The starting design is a minibinder of 81 residues that lays two helices against a MerR family transcriptional regulator from Gammaproteobacteria. The target sequence shown may be just one domain of that protein. All structures and binding effects described here are computed, and none has been measured.

Target sequence: MRTSELAQQAQVSPETVRYYTRSGLLVASRNTSNGYREYGYQALTRLRFIRKARQIGFSLKEITEILEYENQANSPCYRVKELLSLKIPETQQQIAELQRHLVSMQNTLQSWSNQAESTPDGHSICRLIEQWSEPDAQEED

Starting design: NRLRRELAYLYAKLDYLEDLMDMAEDTKAKSEKRLKTAGGETAEFLRGLIAFLQKVINFLDRRIRAVWRRYKEVARMIAAQ

Co-folded model of the target and the binder:
């Protein structure tokens, strides 16, 4: 299979196939008669795995680590489960941080509703932002 | 040695030329799809672009095949040492 055919069968863009080949995640051979890159069924299997792992939420760095376990004759499934179990609490923590930020933005906007507009003087852009102070993190418990 | 350095250079050149080929083929295919629903000046522009990209593809194909022939020749020379 050439790049475009592999991309179509794996449901990724041709640019993605090229990127993964340059970074070593996919291996191609050369056609002996014309010199074009060719991908085999092993490349298709690997690309489908990478696509699904990306959809679950793994980074390319994590996917590379998982595939290295396969090369070492270890079961990659244990590493996949381990990585996902670490990602879940990290994701929960990110959600909590975003929720806290949303509350801070809502409070800031409310505090601005009581403020008068600044007088133009050539030295101020917007007093609302210039006078703003970050809330004390300890009050967020 | 020089032969092994040339072999590595030719392999990298094949990778580079094929990246350009893939980009040209992709752009041509997208332009052909757009042409099916285009009219007027847009269609005329797309026909010109498609013709130009075909010339680029033909040139790159000739270059890839020539570089591959040289690659195989250098590989045979190394094997004969």
């Amino acid at each position: 299979m050439r790049t475009s055919e592999l991309a179509q069968q794996a449901q990724v863009s041709p640019e993605t196939v090229r990127y993964y080949t340059r970074s070593g995640l996919l291996v191609a051979s050369r056609n002996t008669s014309n010199g074009y890159r060719e991908y085999g069924y092993q490349a298709l299997t690997r690309l489908r795995f990478i696509r699904k792992a990306r959809q679950i939420g793994f980074s390319l760095k994590e996917i590379t680590e998982i595939l290295e376990y396969e090369n070492q004759a270890n079961s990659p499934c244990y590493r996949v489960k381990e990585l996902l179990s670490l990602k879940i609490p990290e994701t929960q923590q990110q959600i909590a941080e975003l929720q806290r930020h949303l509350v801070s933005m809502q409070n800031t906007l409310q505090s601005w509703s009581n403020q008068a507009e600044s007088t133009p003087d050539g030295h101020s852009i917007c007093r609302l932002i210039e006078q703003w102070s970050e809330p004390d993190a300890q009050e967020e418990d | 040695n020089r032969l092994r350095r040339e072999l590595a250079y030719l392999y990298a050149k094949l990778d580079y030329l094929e990246d350009l080929m893939d980009m040209a083929e992709d752009t041509k295919a997208k332009s052909e799809k757009r042409l099916k629903t285009a009219g007027g000046e847009t269609a005329e522009f797309l026909r010109g672009l498609i013709a130009f990209l075909q010339k680029v593809i033909n040139f790159l194909d000739r270059r890839i095949r020539a570089v591959w022939r040289r690659y195989k020749e250098v590989a045979r020379m190394i094997a004969a040492q």

The binder's first helix presents a row of acidic side chains to target arginines. Binder Asp15 forms a salt bridge with Arg30, Glu18 with Arg30 and Arg37, Asp19 with Arg37, and Asp22 and Glu25 with Arg2. Binder Tyr11 and Leu14 also rest against target Arg30.

The second helix meets the target's strand and loop segment from Arg30 to Tyr36. Binder Asp61 hydrogen bonds to target Tyr36, and binder Ile64 lies against the same residue. Binder Trp68 covers target Arg30, Thr32, Asn34 and Gly35, and both it and binder Lys72 hydrogen bond to the backbone of Thr32. Each step below swaps one or two binder residues and is compared with the parent sequence, meaning the best design up to that point.

The first step is L14I + D22K, and predicted binding is much weaker. In the parent sequence, binder Leu14 leans on target Arg30 and binder Asp22 pairs with target Arg2. The variant cannot be placed on the target with confidence, so its contacts are unknown. Lysine puts a positive charge where an acid faced an arginine, which could cause repulsion, while isoleucine branches close to the backbone and may fit differently from leucine. The effects of the two swaps cannot be separated, and neither is kept.

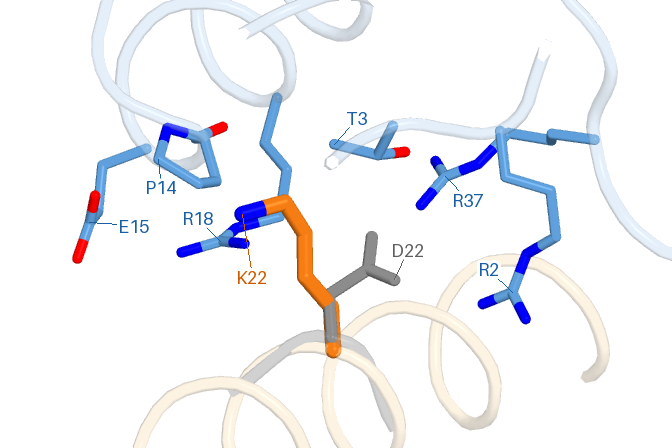
D22K is laid onto the earlier design's pose near target Arg2, Arg18 and Arg37, with the old side chain in gray, the new one in orange and the target's residues in blue. Only one of the repeated predictions is pictured each time, with dashes for its possible hydrogen bonds; the discussion ignores those that don't recur across predictions.

With Y11V, predicted binding is about the same. The binder's tyrosine lies against target Arg30, whereas the much shorter valine hardly reaches it. Giving up this contact has no evident cost, which suggests that the ring contributes little. The parent sequence is unchanged.

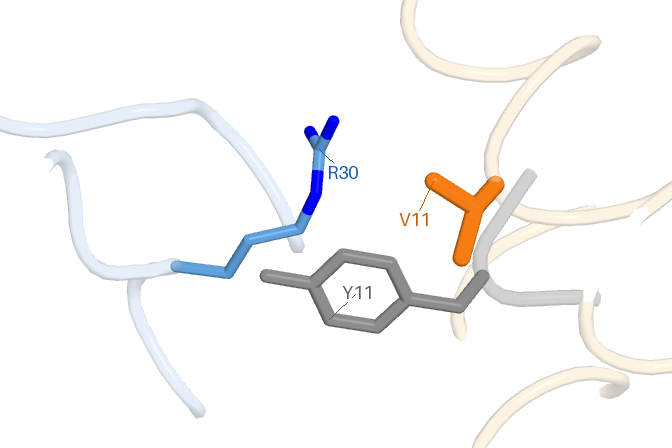
Y11V is shown with target Arg30.

Y11E, at the same position, also leaves predicted binding essentially level. The binder's new glutamate replaces ring packing with a salt bridge to target Arg30. That arginine already pairs with binder Asp15 and Glu18, so a further acid may have little to add. Aromatic, small hydrophobic and acidic side chains all serve about equally here, and Tyr11 stays.

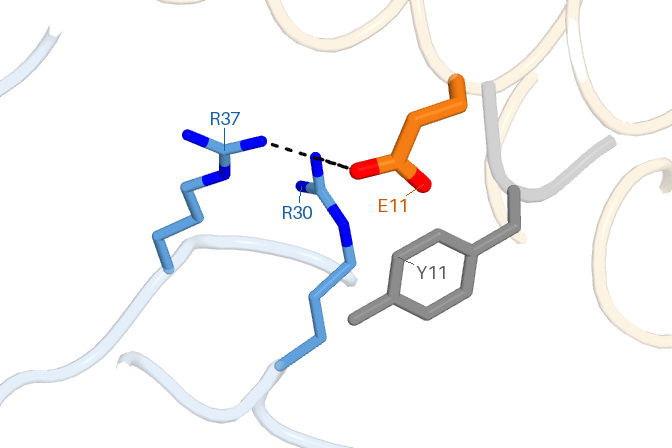
Y11E is shown with target Arg30 and Arg37.

E18R makes predicted binding far weaker. Binder Glu18 forms salt bridges with target Arg30 and Arg37, lies against Tyr36 and Arg37, and hydrogen bonds to the Arg37 backbone. With arginine in its place, no reliable pose emerges. A long, positive side chain among the target's own arginines probably brings both repulsion and crowding. The swap is dropped.

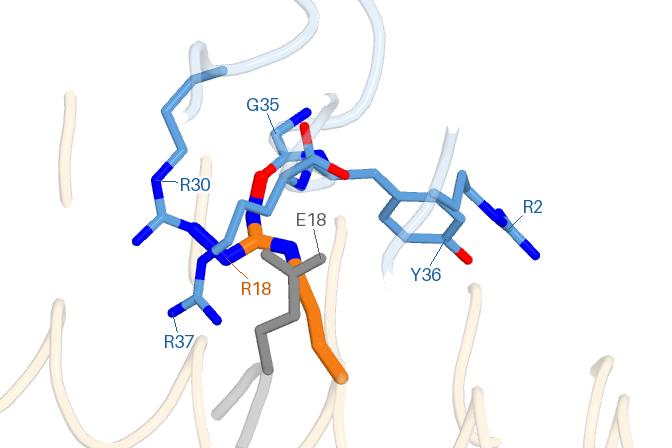
E18R is shown with target Arg2, Arg30, Tyr36 and Arg37.

After D19N, predicted binding shows little change. Binder Asp19 has a salt bridge with target Arg37, and the neutral asparagine, similar in size, rests against target Arg18 instead. Either that salt bridge is worth little or the new contact makes up for it. The parent sequence keeps its aspartate.

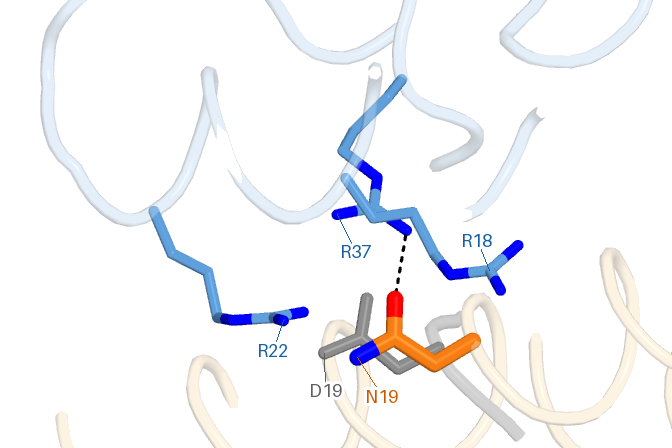
D19N is shown with target Arg18, Arg22 and Arg37.

K30T has no appreciable effect on predicted binding. Position 30 of the binder is on the first helix, and neither lysine nor threonine makes lasting contact with the target from there. This fits the indifference to a shorter, uncharged side chain, and the swap is not adopted.

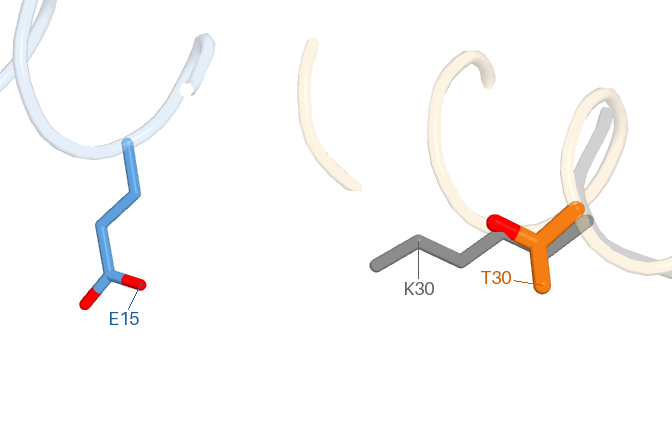
K30T is shown with target Glu15.

For L14Q + W68L, predicted binding is much weaker. In the parent sequence, binder Leu14 and Trp68 both touch target Arg30, and the tryptophan extends across Thr32, Asn34 and Gly35 while hydrogen bonding to the Thr32 backbone. The variant's placement is too uncertain to describe new contacts. Leucine has neither the broad face of the indole ring nor its hydrogen bond donor, and glutamine makes position 14 polar. Losing the tryptophan is a plausible cause, but neither swap is tested alone. Both are discarded.

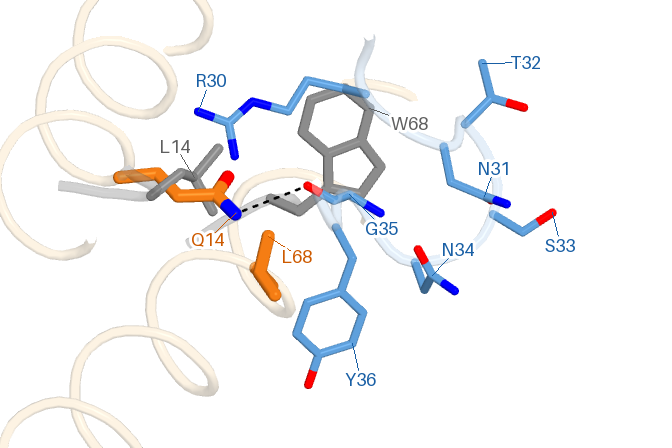
L14Q + W68L is shown with the target segment from Arg30 to Tyr36.

The next step is E18L, and predicted binding holds roughly steady. The binder's leucine still lies against target Tyr36 and Arg37, but it gives up the glutamate's salt bridges and backbone hydrogen bond. Position 18 therefore appears not to need a negative charge. This also suggests that E18R suffers from what arginine brings more than from the loss of the acid. Glu18 remains in the parent sequence.

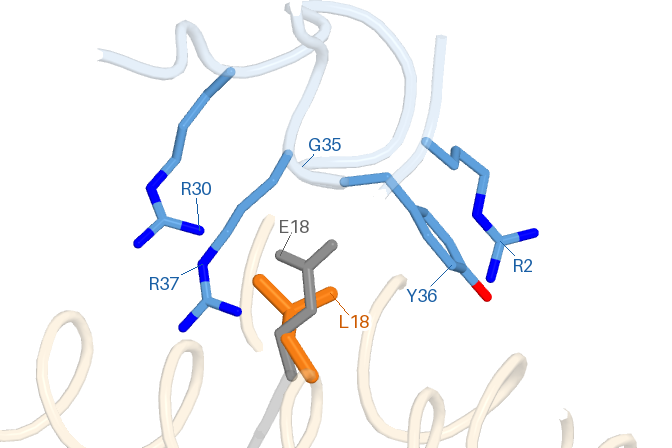
E18L is shown with target Arg30, Tyr36 and Arg37.

Predicted binding with D15N is about equal to that of the parent sequence. The salt bridge from binder Asp15 to target Arg30 becomes a hydrogen bond from asparagine. An amide oxygen can still accept a hydrogen bond from arginine, and that seems to be enough here. The swap is not carried forward.

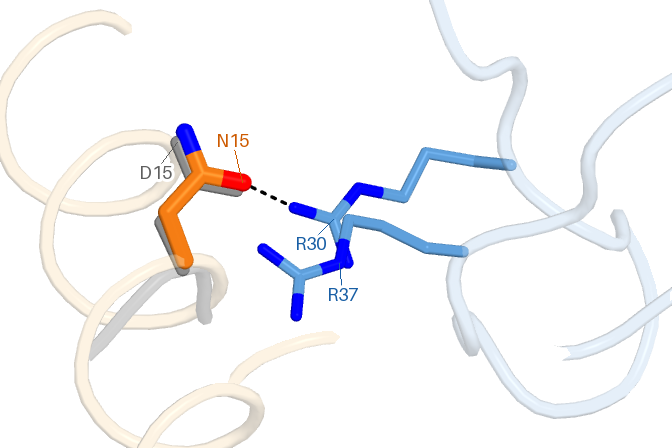
D15N is shown with target Arg30 and Arg37.

M21F gives stronger predicted binding. Binder Met21, on the first helix, only grazes target Arg2 and Tyr36, while phenylalanine settles against Tyr36. A rigid aromatic ring probably offers the tyrosine a better packing surface than flexible methionine does. Other contacts shift too: target Arg2 gains a salt bridge with binder Glu18 and loses the one with binder Glu25, and binder Tyr11 comes away from target Arg30. Phe21 becomes part of the parent sequence.

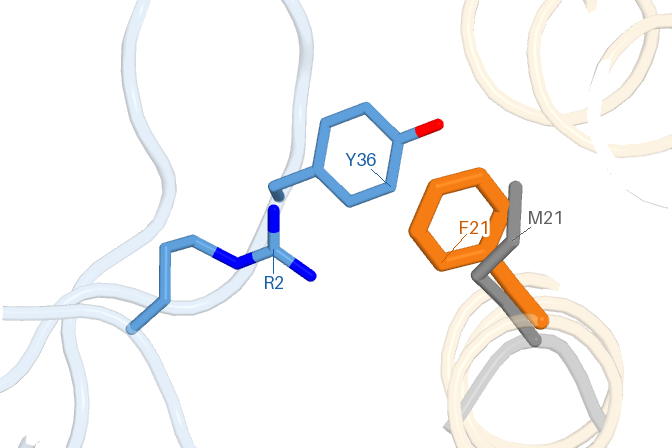
M21F is shown with target Arg2 and Tyr36.

With D61L, predicted binding is far weaker. Binder Asp61, on the second helix, hydrogen bonds to target Tyr36, and the leucine variant has no dependable pose. Leucine cannot accept a hydrogen bond, so it may leave the tyrosine without a polar partner, and it also removes a negative charge facing a basic surface. A hydrophobic side chain evidently does not suit every position near Tyr36. Asp61 is retained.

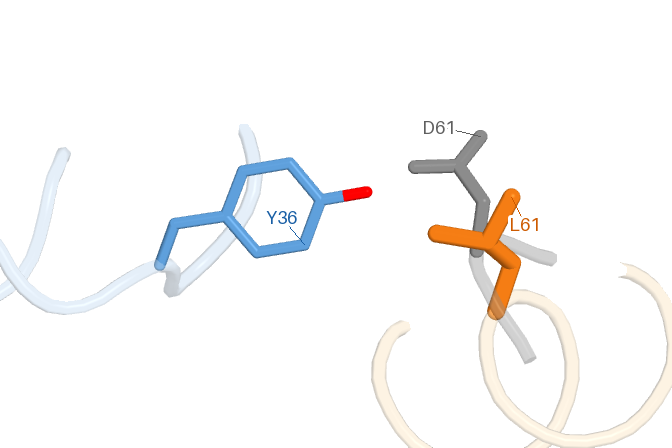
D61L is shown with target Tyr36.

E18D + D22E makes predicted binding stronger. The pair preserves the overall charge while shortening one acid and lengthening the other. At binder position 18, aspartate keeps the salt bridge to target Arg30 and the packing against Arg37. It gives up the salt bridges to Arg2 and Arg37, the contact with Tyr36 and the backbone hydrogen bond. Binder Asp22 pairs with target Arg2 and Arg37 in the parent sequence, whereas Glu22 pairs with Arg18 and Arg37 and also rests against Thr3, forming a hydrogen bond with it.

Further along the helix, binder Glu25 recovers its salt bridge with target Arg2, and binder Asp26 comes to lie against target Pro14. The acids may now be better distributed among the arginines, although the gain cannot be assigned to either swap alone. Both enter the parent sequence.

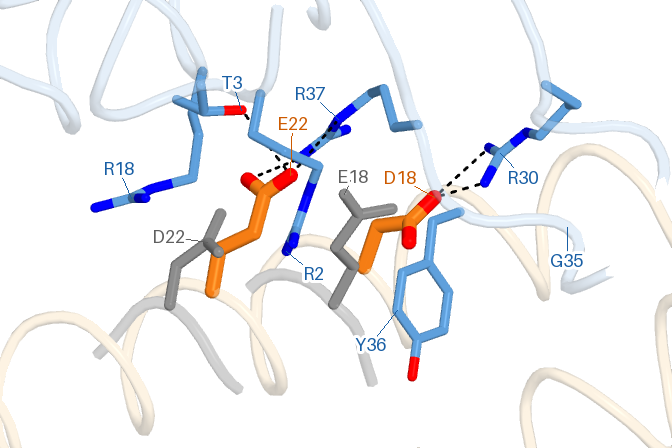
E18D + D22E is shown with target Arg2, Thr3, Arg18, Arg30, Tyr36 and Arg37.

D18S follows, and predicted binding is stronger again. The binder's serine replaces the salt bridge to target Arg30 with a hydrogen bond and still touches Arg37. Binder Ile64 gains contact with target Gly35, while binder Leu14 loses its packing against Arg30. As with leucine earlier, the charge at position 18 proves dispensable. A small polar side chain may let the helices seat more comfortably while still giving Arg30 a partner. Ser18 is carried forward alongside Phe21 and Glu22.

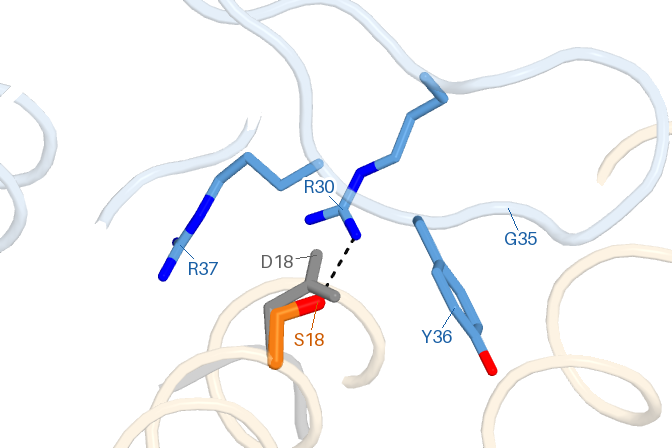
D18S is shown with target Arg30, Gly35, Tyr36 and Arg37.

F59Y leaves predicted binding much as it was. This position on the binder's second helix has no persistent target contact with either ring, so the added hydroxyl appears to have nothing on the target to engage. Phe59 stays.

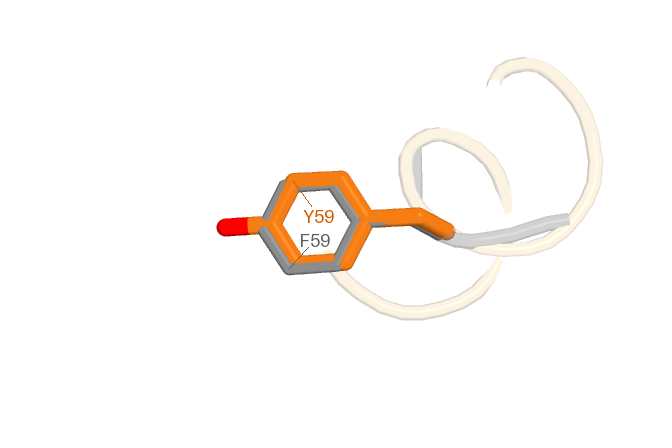
F59Y is shown, with no target residue near enough to be drawn.

On making V67A, predicted binding is effectively unchanged. Neither valine nor alanine at this position on the binder's second helix stays in touch with the target. Elsewhere, the backbone of binder Leu14 gains a hydrogen bond to target Arg30, and binder Trp68 gains one to the backbone of target Asn31. The contacts do not explain why these additions bring no benefit, and the swap is left out.

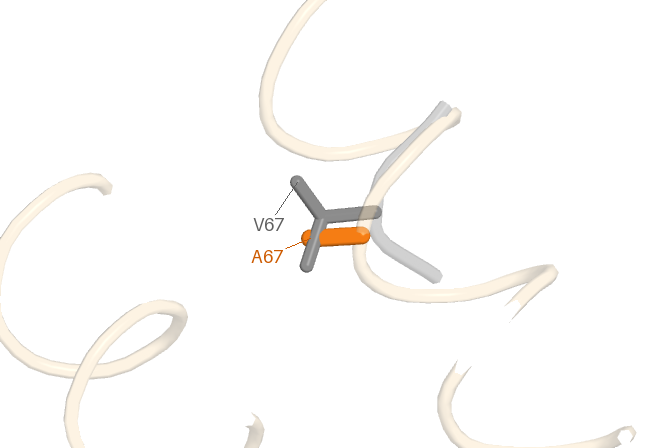
V67A is shown, with no target residue within drawing range.

T27L produces no real shift in predicted binding. Binder position 27, on the first helix, is out of regular contact with the target before and after the swap. The larger hydrophobic side chain thus adds no packing across the interface, and the parent sequence keeps threonine.

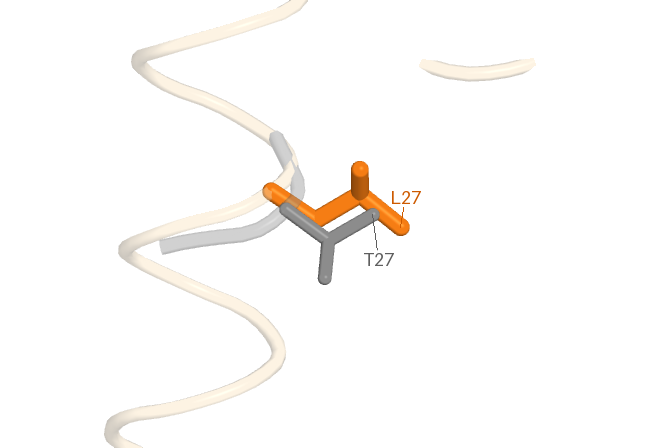
T27L is shown without target residues, as none lies close enough.

With V56R, predicted binding remains about level. Neither side chain at this position on the binder's second helix holds a contact with the target. Compared with E18R, this suggests that an added positive charge is tolerated when it sits away from the target's arginines. The swap is not kept.

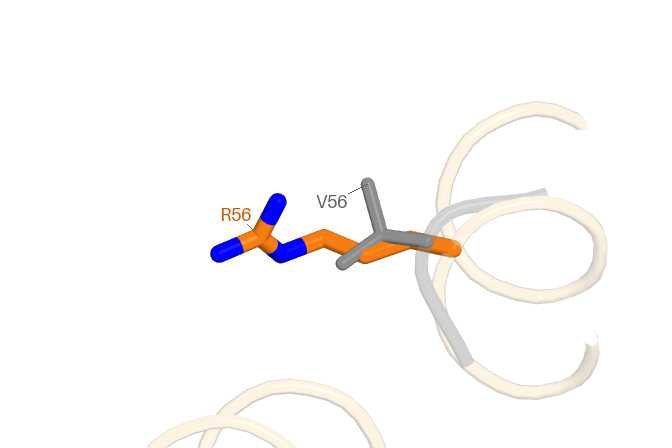
V56R is shown, with no target residue close enough to appear.

K30R likewise makes little difference to predicted binding. The swap preserves the positive charge at binder position 30, and arginine, like lysine and threonine, finds no steady partner on the target. The binder keeps Lys30.

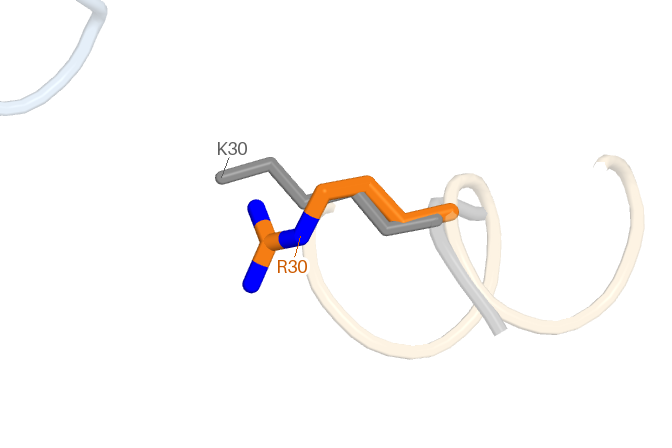
K30R is shown without target residues, since none is near enough.

For M23E + V56R, predicted binding is about the same. Binder Met23 only brushes target Arg18, and glutamate does no more, forming no salt bridge despite the complementary charge. Binder Arg56 again stays clear of the target. An acid seems to need the right reach and direction as well as an arginine nearby. Neither swap is adopted.

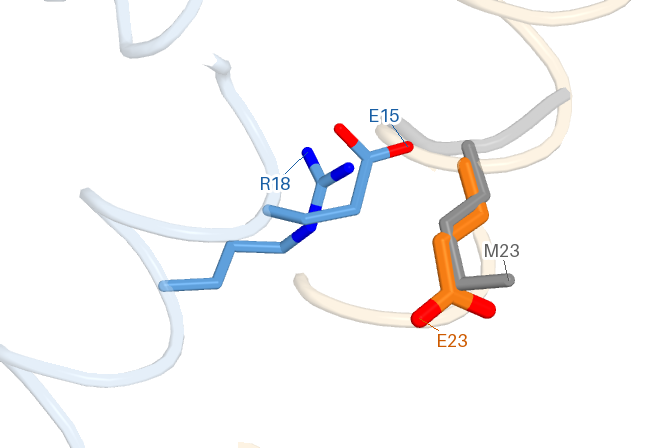
M23E is shown with target Glu15 and Arg18.

The best design overall is the one reached with D18S. It differs from the start by E18S + M21F + D22E, its predicted binding is much stronger, and its interface is modelled with confidence.

Final design: NRLRRELAYLYAKLDYLSDLFEMAEDTKAKSEKRLKTAGGETAEFLRGLIAFLQKVINFLDRRIRAVWRRYKEVARMIAAQ

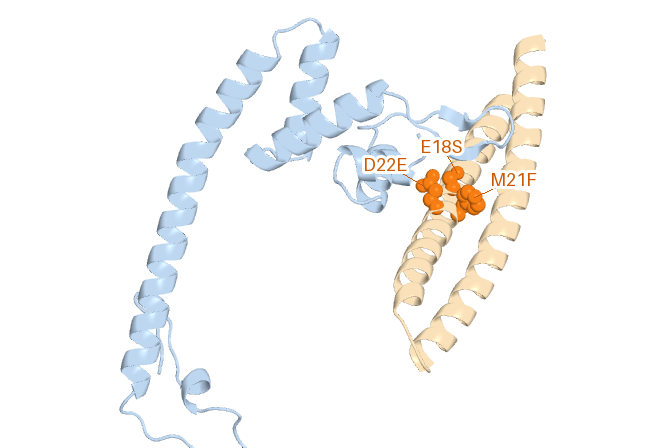
The whole final complex is shown with the target in pale blue, the binder in pale orange and the side chains that differ from the start as orange spheres.

The predictions favor a binder that meets this target's arginines with well-placed acidic and polar side chains. In the final model, binder Asp15 pairs with target Arg30 and Arg37, Asp19 with Arg22 and Arg37, Glu22 with Arg18 and Arg37, and Glu25 with Arg2. Binder Asp26 pairs with target Arg18, though it also sits near the like charge of target Glu15. Not every acid appears essential, since asparagine is tolerated at binder position 15 or 19 in the starting design. At position 18, small polar serine is preferred to aspartate. Glutamate at position 22, which reaches target Thr3, is favored as part of a paired swap.

Around target Tyr36, the predictions favor an aromatic ring at binder position 21 and the hydrogen bonding aspartate at position 61. Against the target segment from Arg30 to Gly35, the final model relies on the broad ring of binder Trp68, supported by Ile64 on Gly35, Arg65 on Asn34 and Lys72 at the Thr32 backbone.

The clearest things to avoid are arginine at binder position 18 and leucine at position 61. Lysine at position 22 and the replacement of Trp68 also call for caution, although each is tested only together with a swap at Leu14. The swaps tried at binder positions 11, 23, 27, 30, 56, 59 and 67 offer little predicted gain or loss.